The surface this binder covers on its target, a DUF4913 domain-containing protein from Micrococcaceae, is built from helices and loops, with tryptophans and aliphatic side chains lying among polar and charged ones.

Target sequence: MSEEFGDAFGDEEVQPAERGHGHAGREPELVYSSAVEFFSELLAQSYVREVNEGAAYAWCPEWYKHPEALIRMEATWRAWEHLRLEPALGISTWWLNHADPHMRVLMDKEGPFKKCAYDGHKTPALDRTALPHKTPEAGIFD

Starting 63-residue minibinder: SEELFILMGEKIAAVSRNPTPEAIAELEQLLRELAENMDGFEPQPARVYLLTMRAILRKARSQ

Structure prediction before any mutation:
Amino acid sequence: MSEEFGDAFGDEEVQPAERGHGHAGREPELVYSSAVEFFSELLAQSYVREVNEGAAYAWCPEWYKHPEALIRMEATWRAWEHLRLEPALGISTWWLNHADPHMRVLMDKEGPFKKCAYDGHKTPALDRTALPHKTPEAGIFD
Amino acid sequence: SEELFILMGEKIAAVSRNPTPEAIAELEQLLRELAENMDGFEPQPARVYLLTMRAILRKARSQ
């Protein structure tokens, strides 16, 4: 925006005006710097379950090597950063609407960690990195 | 109880929005009382609230 320090983030929007700091009452700073930090410092200790090796749930200690898990964890973390600001029901809303739904998918024995082990990530075969798909032939939707 | 979870959420939001010494002290007091009654870390829904309280207190104490 236009300014140097004296008025770097003035009151204007504008187009732009905005963009980060500069207004009183804007969002507080994030508590965590990454989804990985959020998981290791908070979420991992919130969802202690027996996992893998005959247990009801699955988990990967290198979950961040799974693109779906990384995206779900980012969403869960950023929802926590927002919802901790809401009085009374923010954390409950986060837990019921964000954390549990994502973690239930991730920990499902048939979910993205199905082939992984308690002690490490198992790299999928090259031809199993996406759902199978083919380009439709022209005209099929006419 | 539901009143306790509501109180925890109120105190978490108060420190998160504006970490005044008074808000911090109230959240610290609540966390101490909960810790005395839980005999350690519990694997339950309350666990998420306790971890959240500790996280925002650590952030607030660092500045």
């Amino acid at each position: 925006m236009s300014e140097e320090f004296g008025d770097a983030f003035g009151d204007e929007e504008v187009q732009p005006a905005e963009r980060g700091h500069g207004h009183a009452g804007r969002e507080p700073e994030l508590v965590y710097s990454s989804a990985v930090e959020f998981f290791s410092e908070l979420l991992a200790q919130s969802y202690v379950r027996e996992v893998n090796e005959g247990a009801a749930y699955a988990w990967c200690p290198e979950w961040y090597k799974h693109p779906e898990a990384l995206i779900r964890m980012e969403a869960t973390w950023r929802a926590w950063e927002h919802l901790r600001l809401e009085p009374a029901l923010g954390i409950s809303t986060w837990w019921l609407n964000h954390a549990d739904p994502h973690m239930r998918v991730l920990m499902d024995k048939e979910g993205p960690f199905k082939k992984c082990a308690y002690d490490g990530h198992k790299t999928p075969a090259l031809d199993r990195t996406a759902l199978p798909h083919k380009t439709p032939e022209a005209g099929i939707f006419d | 109880s539901e009143e306790l979870f509501i109180l925890m959420g109120e105190k978490i939001a108060a420190v998160s929005r504006n970490p005044t010494p008074e808000a911090i002290a109230e959240l610290e007091q609540l966390l101490r009382e909960l810790a005395e009654n839980m005999d350690g870390f519990e694997p339950q829904p309350a666990r998420v609230y306790l971890l959240t309280m500790r996280a925002i207190l650590r952030k607030a104490r660092s500045q």

The binder's first helix lies against the target around R84, L85 and A88, while its third helix reaches target S46, W80, I91, W94 and W95. Every structure and binding verdict here comes from computation, with nothing measured. Each candidate makes replacements in the current lead, initially the starting design, and is judged against it.

## Candidate 1: E10K+R47E

Would E10K+R47E outcompete the current lead for the target?

Prediction: No, plausibly it would lose by a wide margin.

Lysine at binder position 10 rests on target A88, as glutamate did. Binder R47, however, hydrogen-bonds to the backbone of target Q45 and leans on S46, whereas glutamate only grazes Q45. That loss is the likelier cause, though the two charge reversals are not separated.

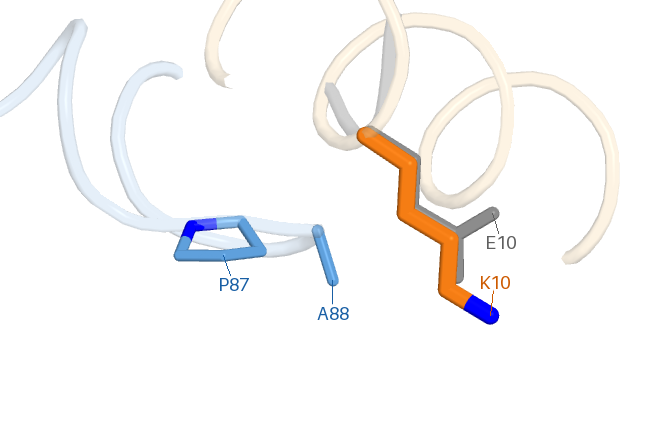
E10K beside target P87 and A88, with the old side chain gray, the new one orange and target residues blue. Dashes in these pictures mark polar contacts in a single prediction; the discussion ignores those that don't recur across predictions.

## Candidate 2: I12N+R47T+L51T

Does I12N+R47T+L51T retain less affinity than the current lead?

Prediction: Yes, far less.

In the lead, binder I12 meets target R84 and I91, and binder L51 covers target L42, Q45 and S46. Polar substitutes probably weaken both patches, while threonine lacks the reach of binder R47. No reliable bound structure emerges to confirm this.

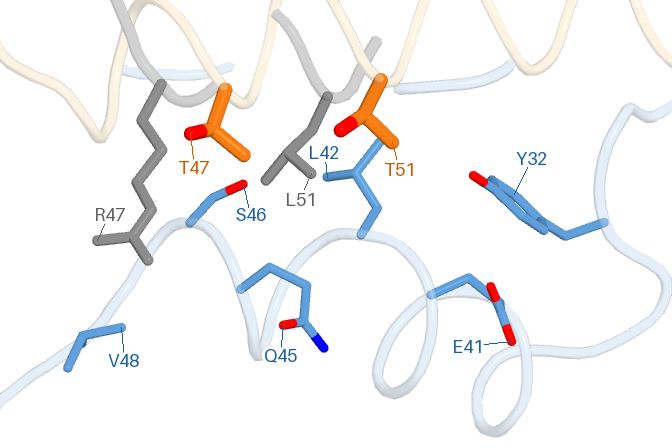
L51T and R47T near target L42, Q45 and S46.

## Candidate 3: E10I+Y49M+L51T

Would E10I+Y49M+L51T hurt the binder's grip?

Prediction: Yes, it would weaken binding.

Binder M49 keeps tyrosine's contact with target I91 but loses its hydrogen bond to the S92 backbone. Binder T51 gains a hydrogen bond to target S46 but leaves L42, and binder I10 still meets target A88. Added packing from binder Q44 and V48 apparently cannot offset the losses.

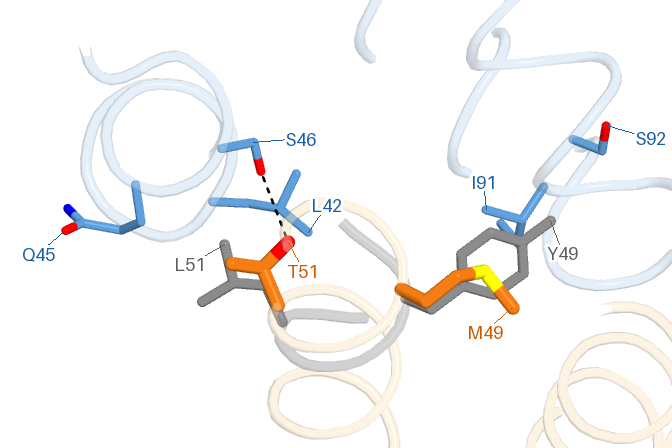
L51T and Y49M with target L42, S46, I91 and S92.

## Candidate 4: I6R+Y49L+L51S

Would I6R+Y49L+L51S be a gain or a loss for binding?

Prediction: A large loss.

The binder cannot be placed with confidence, so any explanation is inference. I6R puts a charge where isoleucine met target A88, Y49L removes a hydrogen-bonding ring beside target I91 and S92, and L51S leaves little to cover target L42.

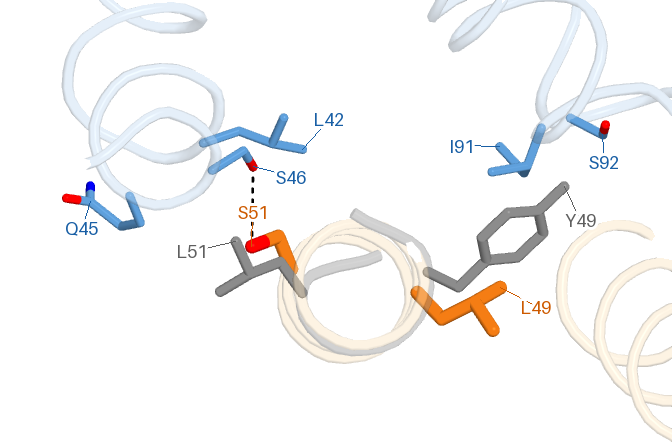
L51S and Y49L with target L42, S46, I91 and S92.

## Candidate 5: E10K+V48R

What binding outcome should we expect from E10K+V48R?

Prediction: Likely much impaired relative to the current lead.

Binder V48 sits against target W94, where a long, charged arginine may fit poorly. The variant's pose is uncertain, and E10K also appears in the unsuccessful first candidate, so it may share the blame.

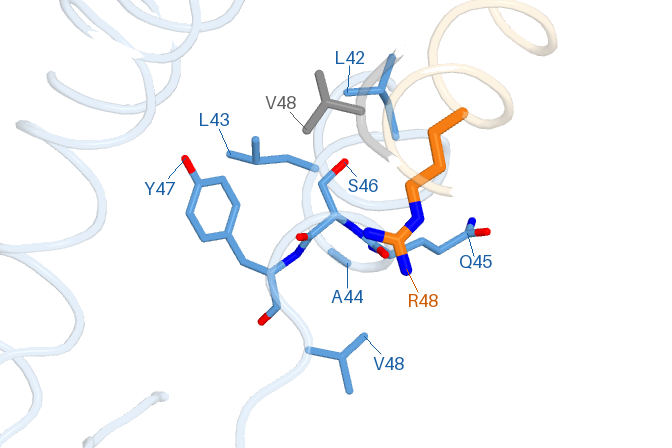
V48R laid onto the earlier design's pose, near target L42, S46 and Y47.

## Candidate 6: I12R+P45G+A55D

Would I12R+P45G+A55D beat the current lead to the target?

Prediction: No, plausibly it would lose badly.

With no dependable pose, the old contacts are our only guide. I12R brings positive charge toward target R84, A55D puts an acid against target W80, and P45G removes the ring resting on target W95. Any of these could be costly.

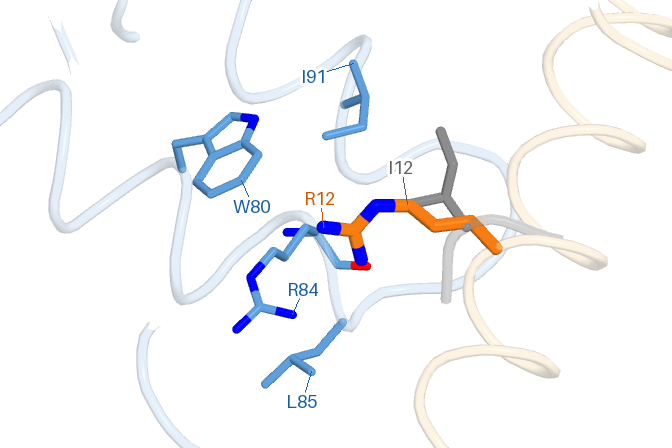
I12R overlaid on the earlier design's pose, with target W80, R84, L85 and I91.

## Candidate 7: R17K+V48S

Does R17K+V48S hold less affinity than the current lead?

Prediction: No, it holds more.

Binder K17 preserves arginine's packing on target L85 and the hydrogen bond to its backbone, and binder S48 still touches target W94. Nearby, binder Q44 picks up target W95 and binder P45 and Y49 settle against target S92, while binder E10 leaves target A88. A small shift in seating may explain the gain, but neither replacement can be credited alone. Both carry forward into the new lead.

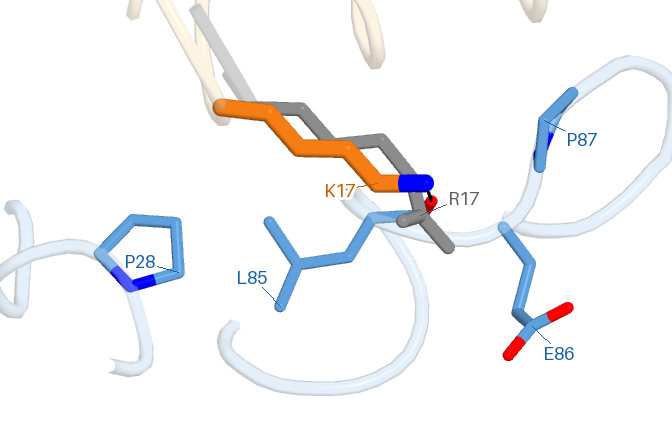
R17K beside target L85, E86 and P87.

## Candidate 8: I12F+S48V+L51A

Would I12F+S48V+L51A loosen the binder's hold?

Prediction: Yes, severely.

No trustworthy complex results. S48V merely restores the original valine beside target W94, so suspicion falls on the other two: phenylalanine may crowd target R84, and alanine probably falls short of leucine's partners, target Q45 and S46.

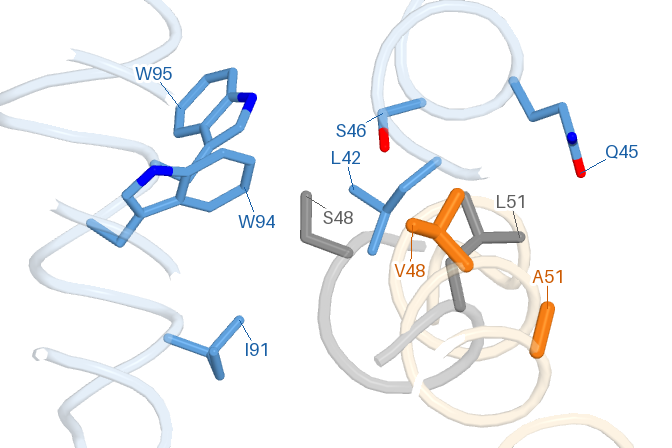
S48V and L51A laid onto the earlier design's pose, with target Q45, S46, W94 and W95.

## Candidate 9: E10T+I12L+A55G

Is E10T+I12L+A55G a gain or a loss for binding?

Prediction: A heavy loss.

In the lead, these binder positions touch target P87, R84 and W80, respectively. Glycine removes the methyl group facing W80 and tends to destabilize helices, making it a plausible culprit. The variant's placement is too uncertain to tell.

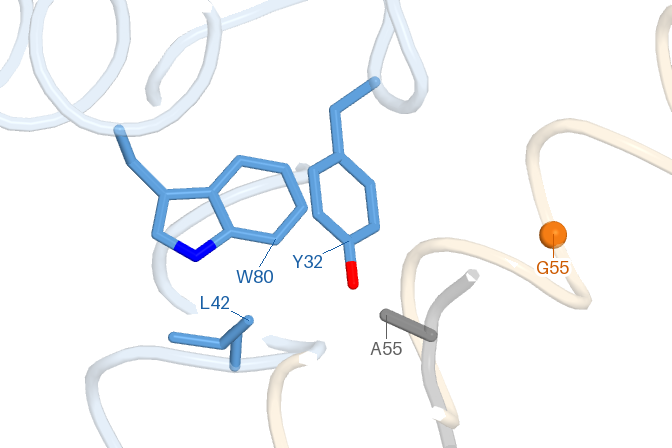
A55G overlaid on the earlier design's pose, near target Y32, L42 and W80.

## Candidate 10: P45Q+T52S

How should P45Q+T52S compare with the current lead?

Prediction: Binding is likely to be greatly impaired.

Binder P45 touches target S92, while binder T52 hydrogen-bonds to target W80 and nestles against W80 and I91. Serine keeps the hydroxyl but drops a methyl group that may secure this fit. The modelling yields no firm pose to check.

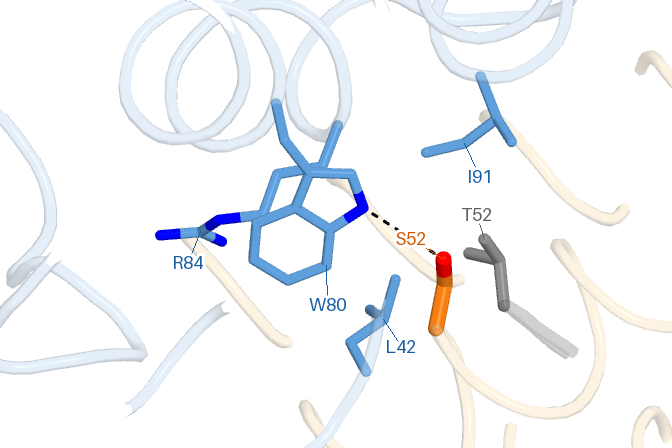
T52S among target L42, W80, R84 and I91.

## Candidate 11: L51A+T52S

Would L51A+T52S outcompete the current lead?

Prediction: No, plausibly it would fall far behind.

The bound arrangement is again unresolved. Trimming these neighbors probably thins the packing against target Q45, S46, W80 and I91. Both candidates containing T52S fare very poorly, although neither tests it alone.

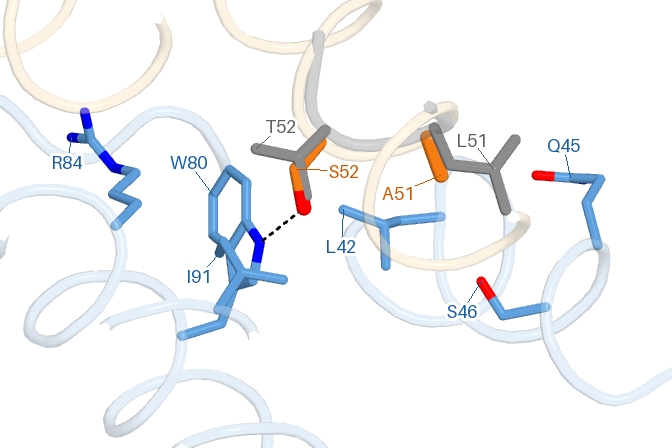
T52S and L51A with target Q45, S46, W80 and I91.

## Candidate 12: I6A+P45Q+S48V

Does I6A+P45Q+S48V retain less affinity than the current lead?

Prediction: No, it holds more.

The binder's new Q45 lies against target W95, where proline met target S92. Restored binder V48 touches both target W94 and W95, while serine reached only W94. I6A gives up most contact with target A88 and L89.

Elsewhere, binder Q44 gains target Y47, binder I56 gains target W80, and binder K59 hydrogen-bonds to the target's L30 backbone. This suggests a better-seated third helix, and all three replacements enter the lead. P45Q's presence here also points toward T52S as the problem in candidate 10.

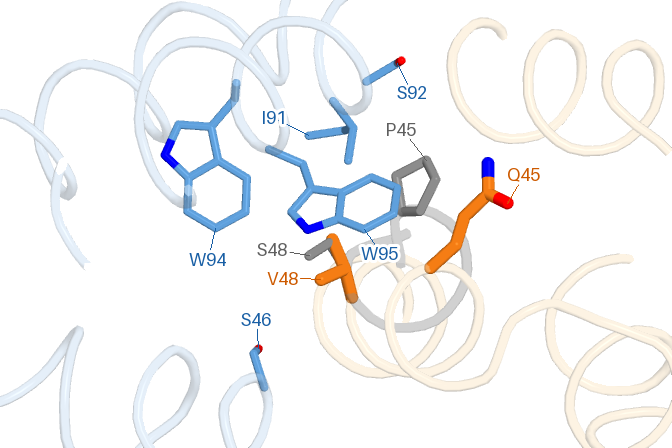
S48V and P45Q beside target S92, W94 and W95.

## Candidate 13: E10M+Q44E

Would E10M+Q44E hurt the binder's grip?

Prediction: Yes, it would weaken binding.

Binder Q44 hydrogen-bonds to target R49 and the S46 backbone, and contacts Y47 and W95. Glutamate keeps only W95, and binder Q45 loses its own contact with that ring. Glutamine's ability to both donate and accept hydrogen bonds may matter here, outweighing binder M10's closer packing against target P87 and A88.

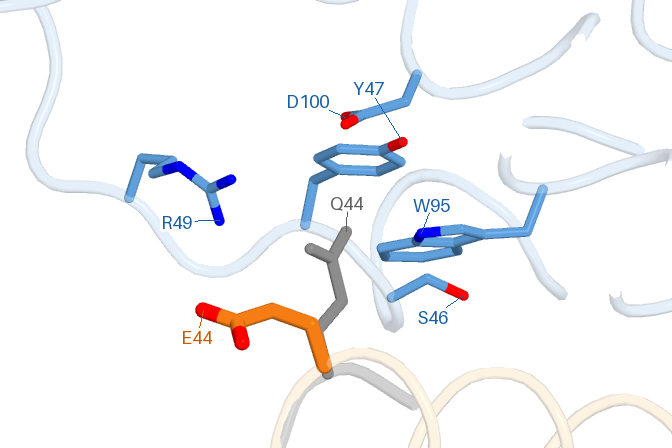
Q44E with target S46, Y47, R49 and W95.

## Candidate 14: F5A+A6S+G9Y

Would F5A+A6S+G9Y be a gain or a loss for binding?

Prediction: A large loss.

All three binder positions only brush the target loop from E86 to A88. Tyrosine may need room that glycine never did, and losing binder F5 could disturb the binder's own fold. Without a credible pose, both remain guesses.

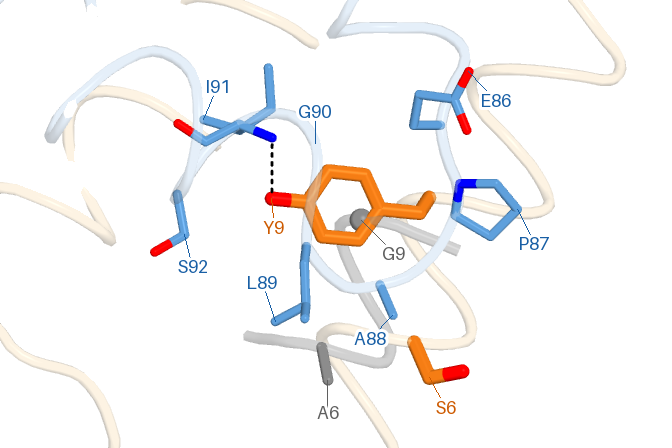
G9Y and A6S along target E86 through S92.

## Candidate 15: G9I+V48K

What is the expected outcome of G9I+V48K?

Prediction: Likely much weaker binding than the current lead.

Binder K48 forms a salt bridge with target D100, but leaves W94 and approaches the like charge of R49. Binder I9 adds packing against target P87, L89 and S92. Meanwhile, binder K17 and Q44 lose their hydrogen bonds to the target backbone, suggesting that the larger side chains unseat existing contacts.

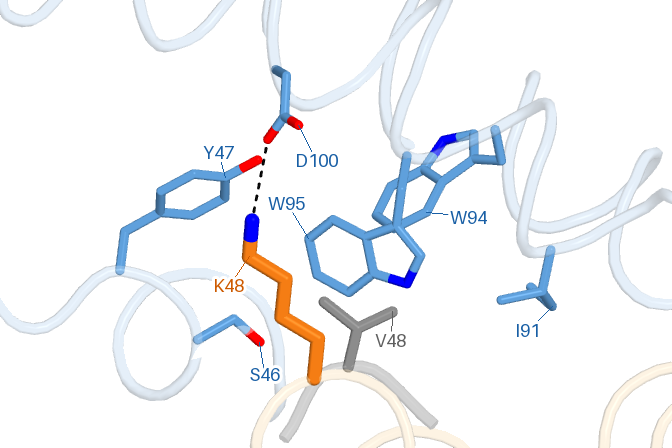
V48K near target Y47, W94, W95 and D100.

## Candidate 16: E10Y+T52V

Would E10Y+T52V outcompete the current lead?

Prediction: No, plausibly it would lose.

Valine mimics threonine's shape and still meets target W80 and I91, but cannot make the hydrogen bond to W80. Binder Y10 rests on target P87, while binder I12, Q44 and V48 each lose a contact. The missing hydroxyl is a reasonable explanation, though E10Y may contribute.

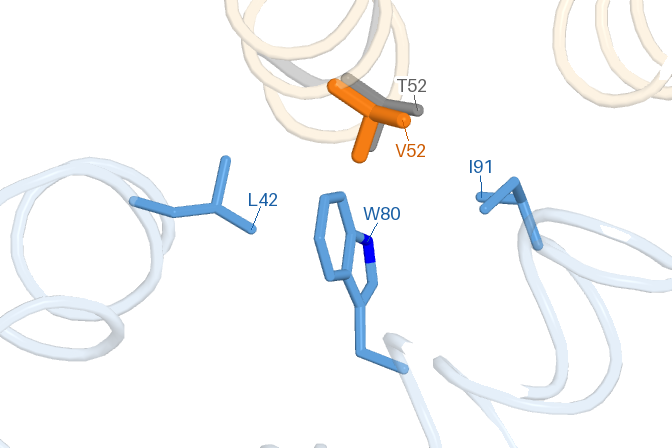
T52V beside target L42, W80 and I91.

## What this target wants

The best design is candidate 12, predicted to bind far better than the start. Its net replacements are I6A+R17K+P45Q, with position 48 back at valine.

Final sequence: SEELFALMGEKIAAVSKNPTPEAIAELEQLLRELAENMDGFEPQQARVYLLTMRAILRKARSQ

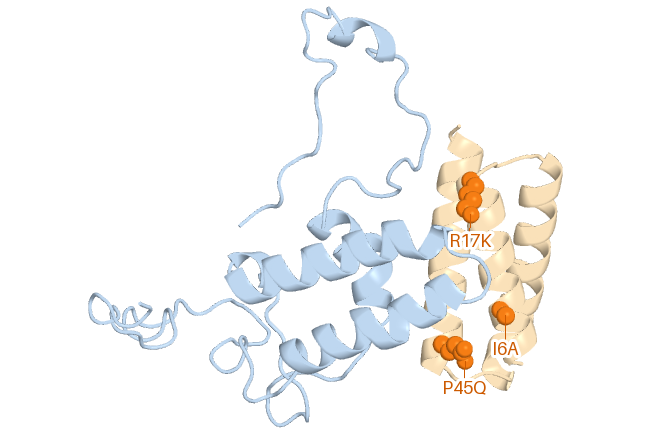
The final complex, with the target pale blue, the binder pale orange and side chains that differ from the start as orange spheres.

The predictions favor a third helix that combines close packing with well-placed hydrogen bonds. Binder T52 offers target W80 both a methyl and a hydroxyl, supported by nonpolar binder A55 and I56. Binder L51 covers target L42, Q45 and S46, and every candidate that shrinks it loses. Binder position 48 suits a compact, uncharged residue beside target W94 and W95. Around these, binder Q44 and Y49 hydrogen-bond to the target backbone, binder R47 lies along target Q45 and S46, and binder K59 pairs with target E29.

On the first helix, the favored design keeps nonpolar I12 and A13 against target R84 and L85, with binder S16 and K17 supplying hydrogen bonds to the same pair.

Because replacements always come in groups, the cautions are inferences. The predictions argue against bulk at binder position 9, charge at 12, 48 or 55, acids at 44 or 47, and trimming the side chains at 49, 51 or 52.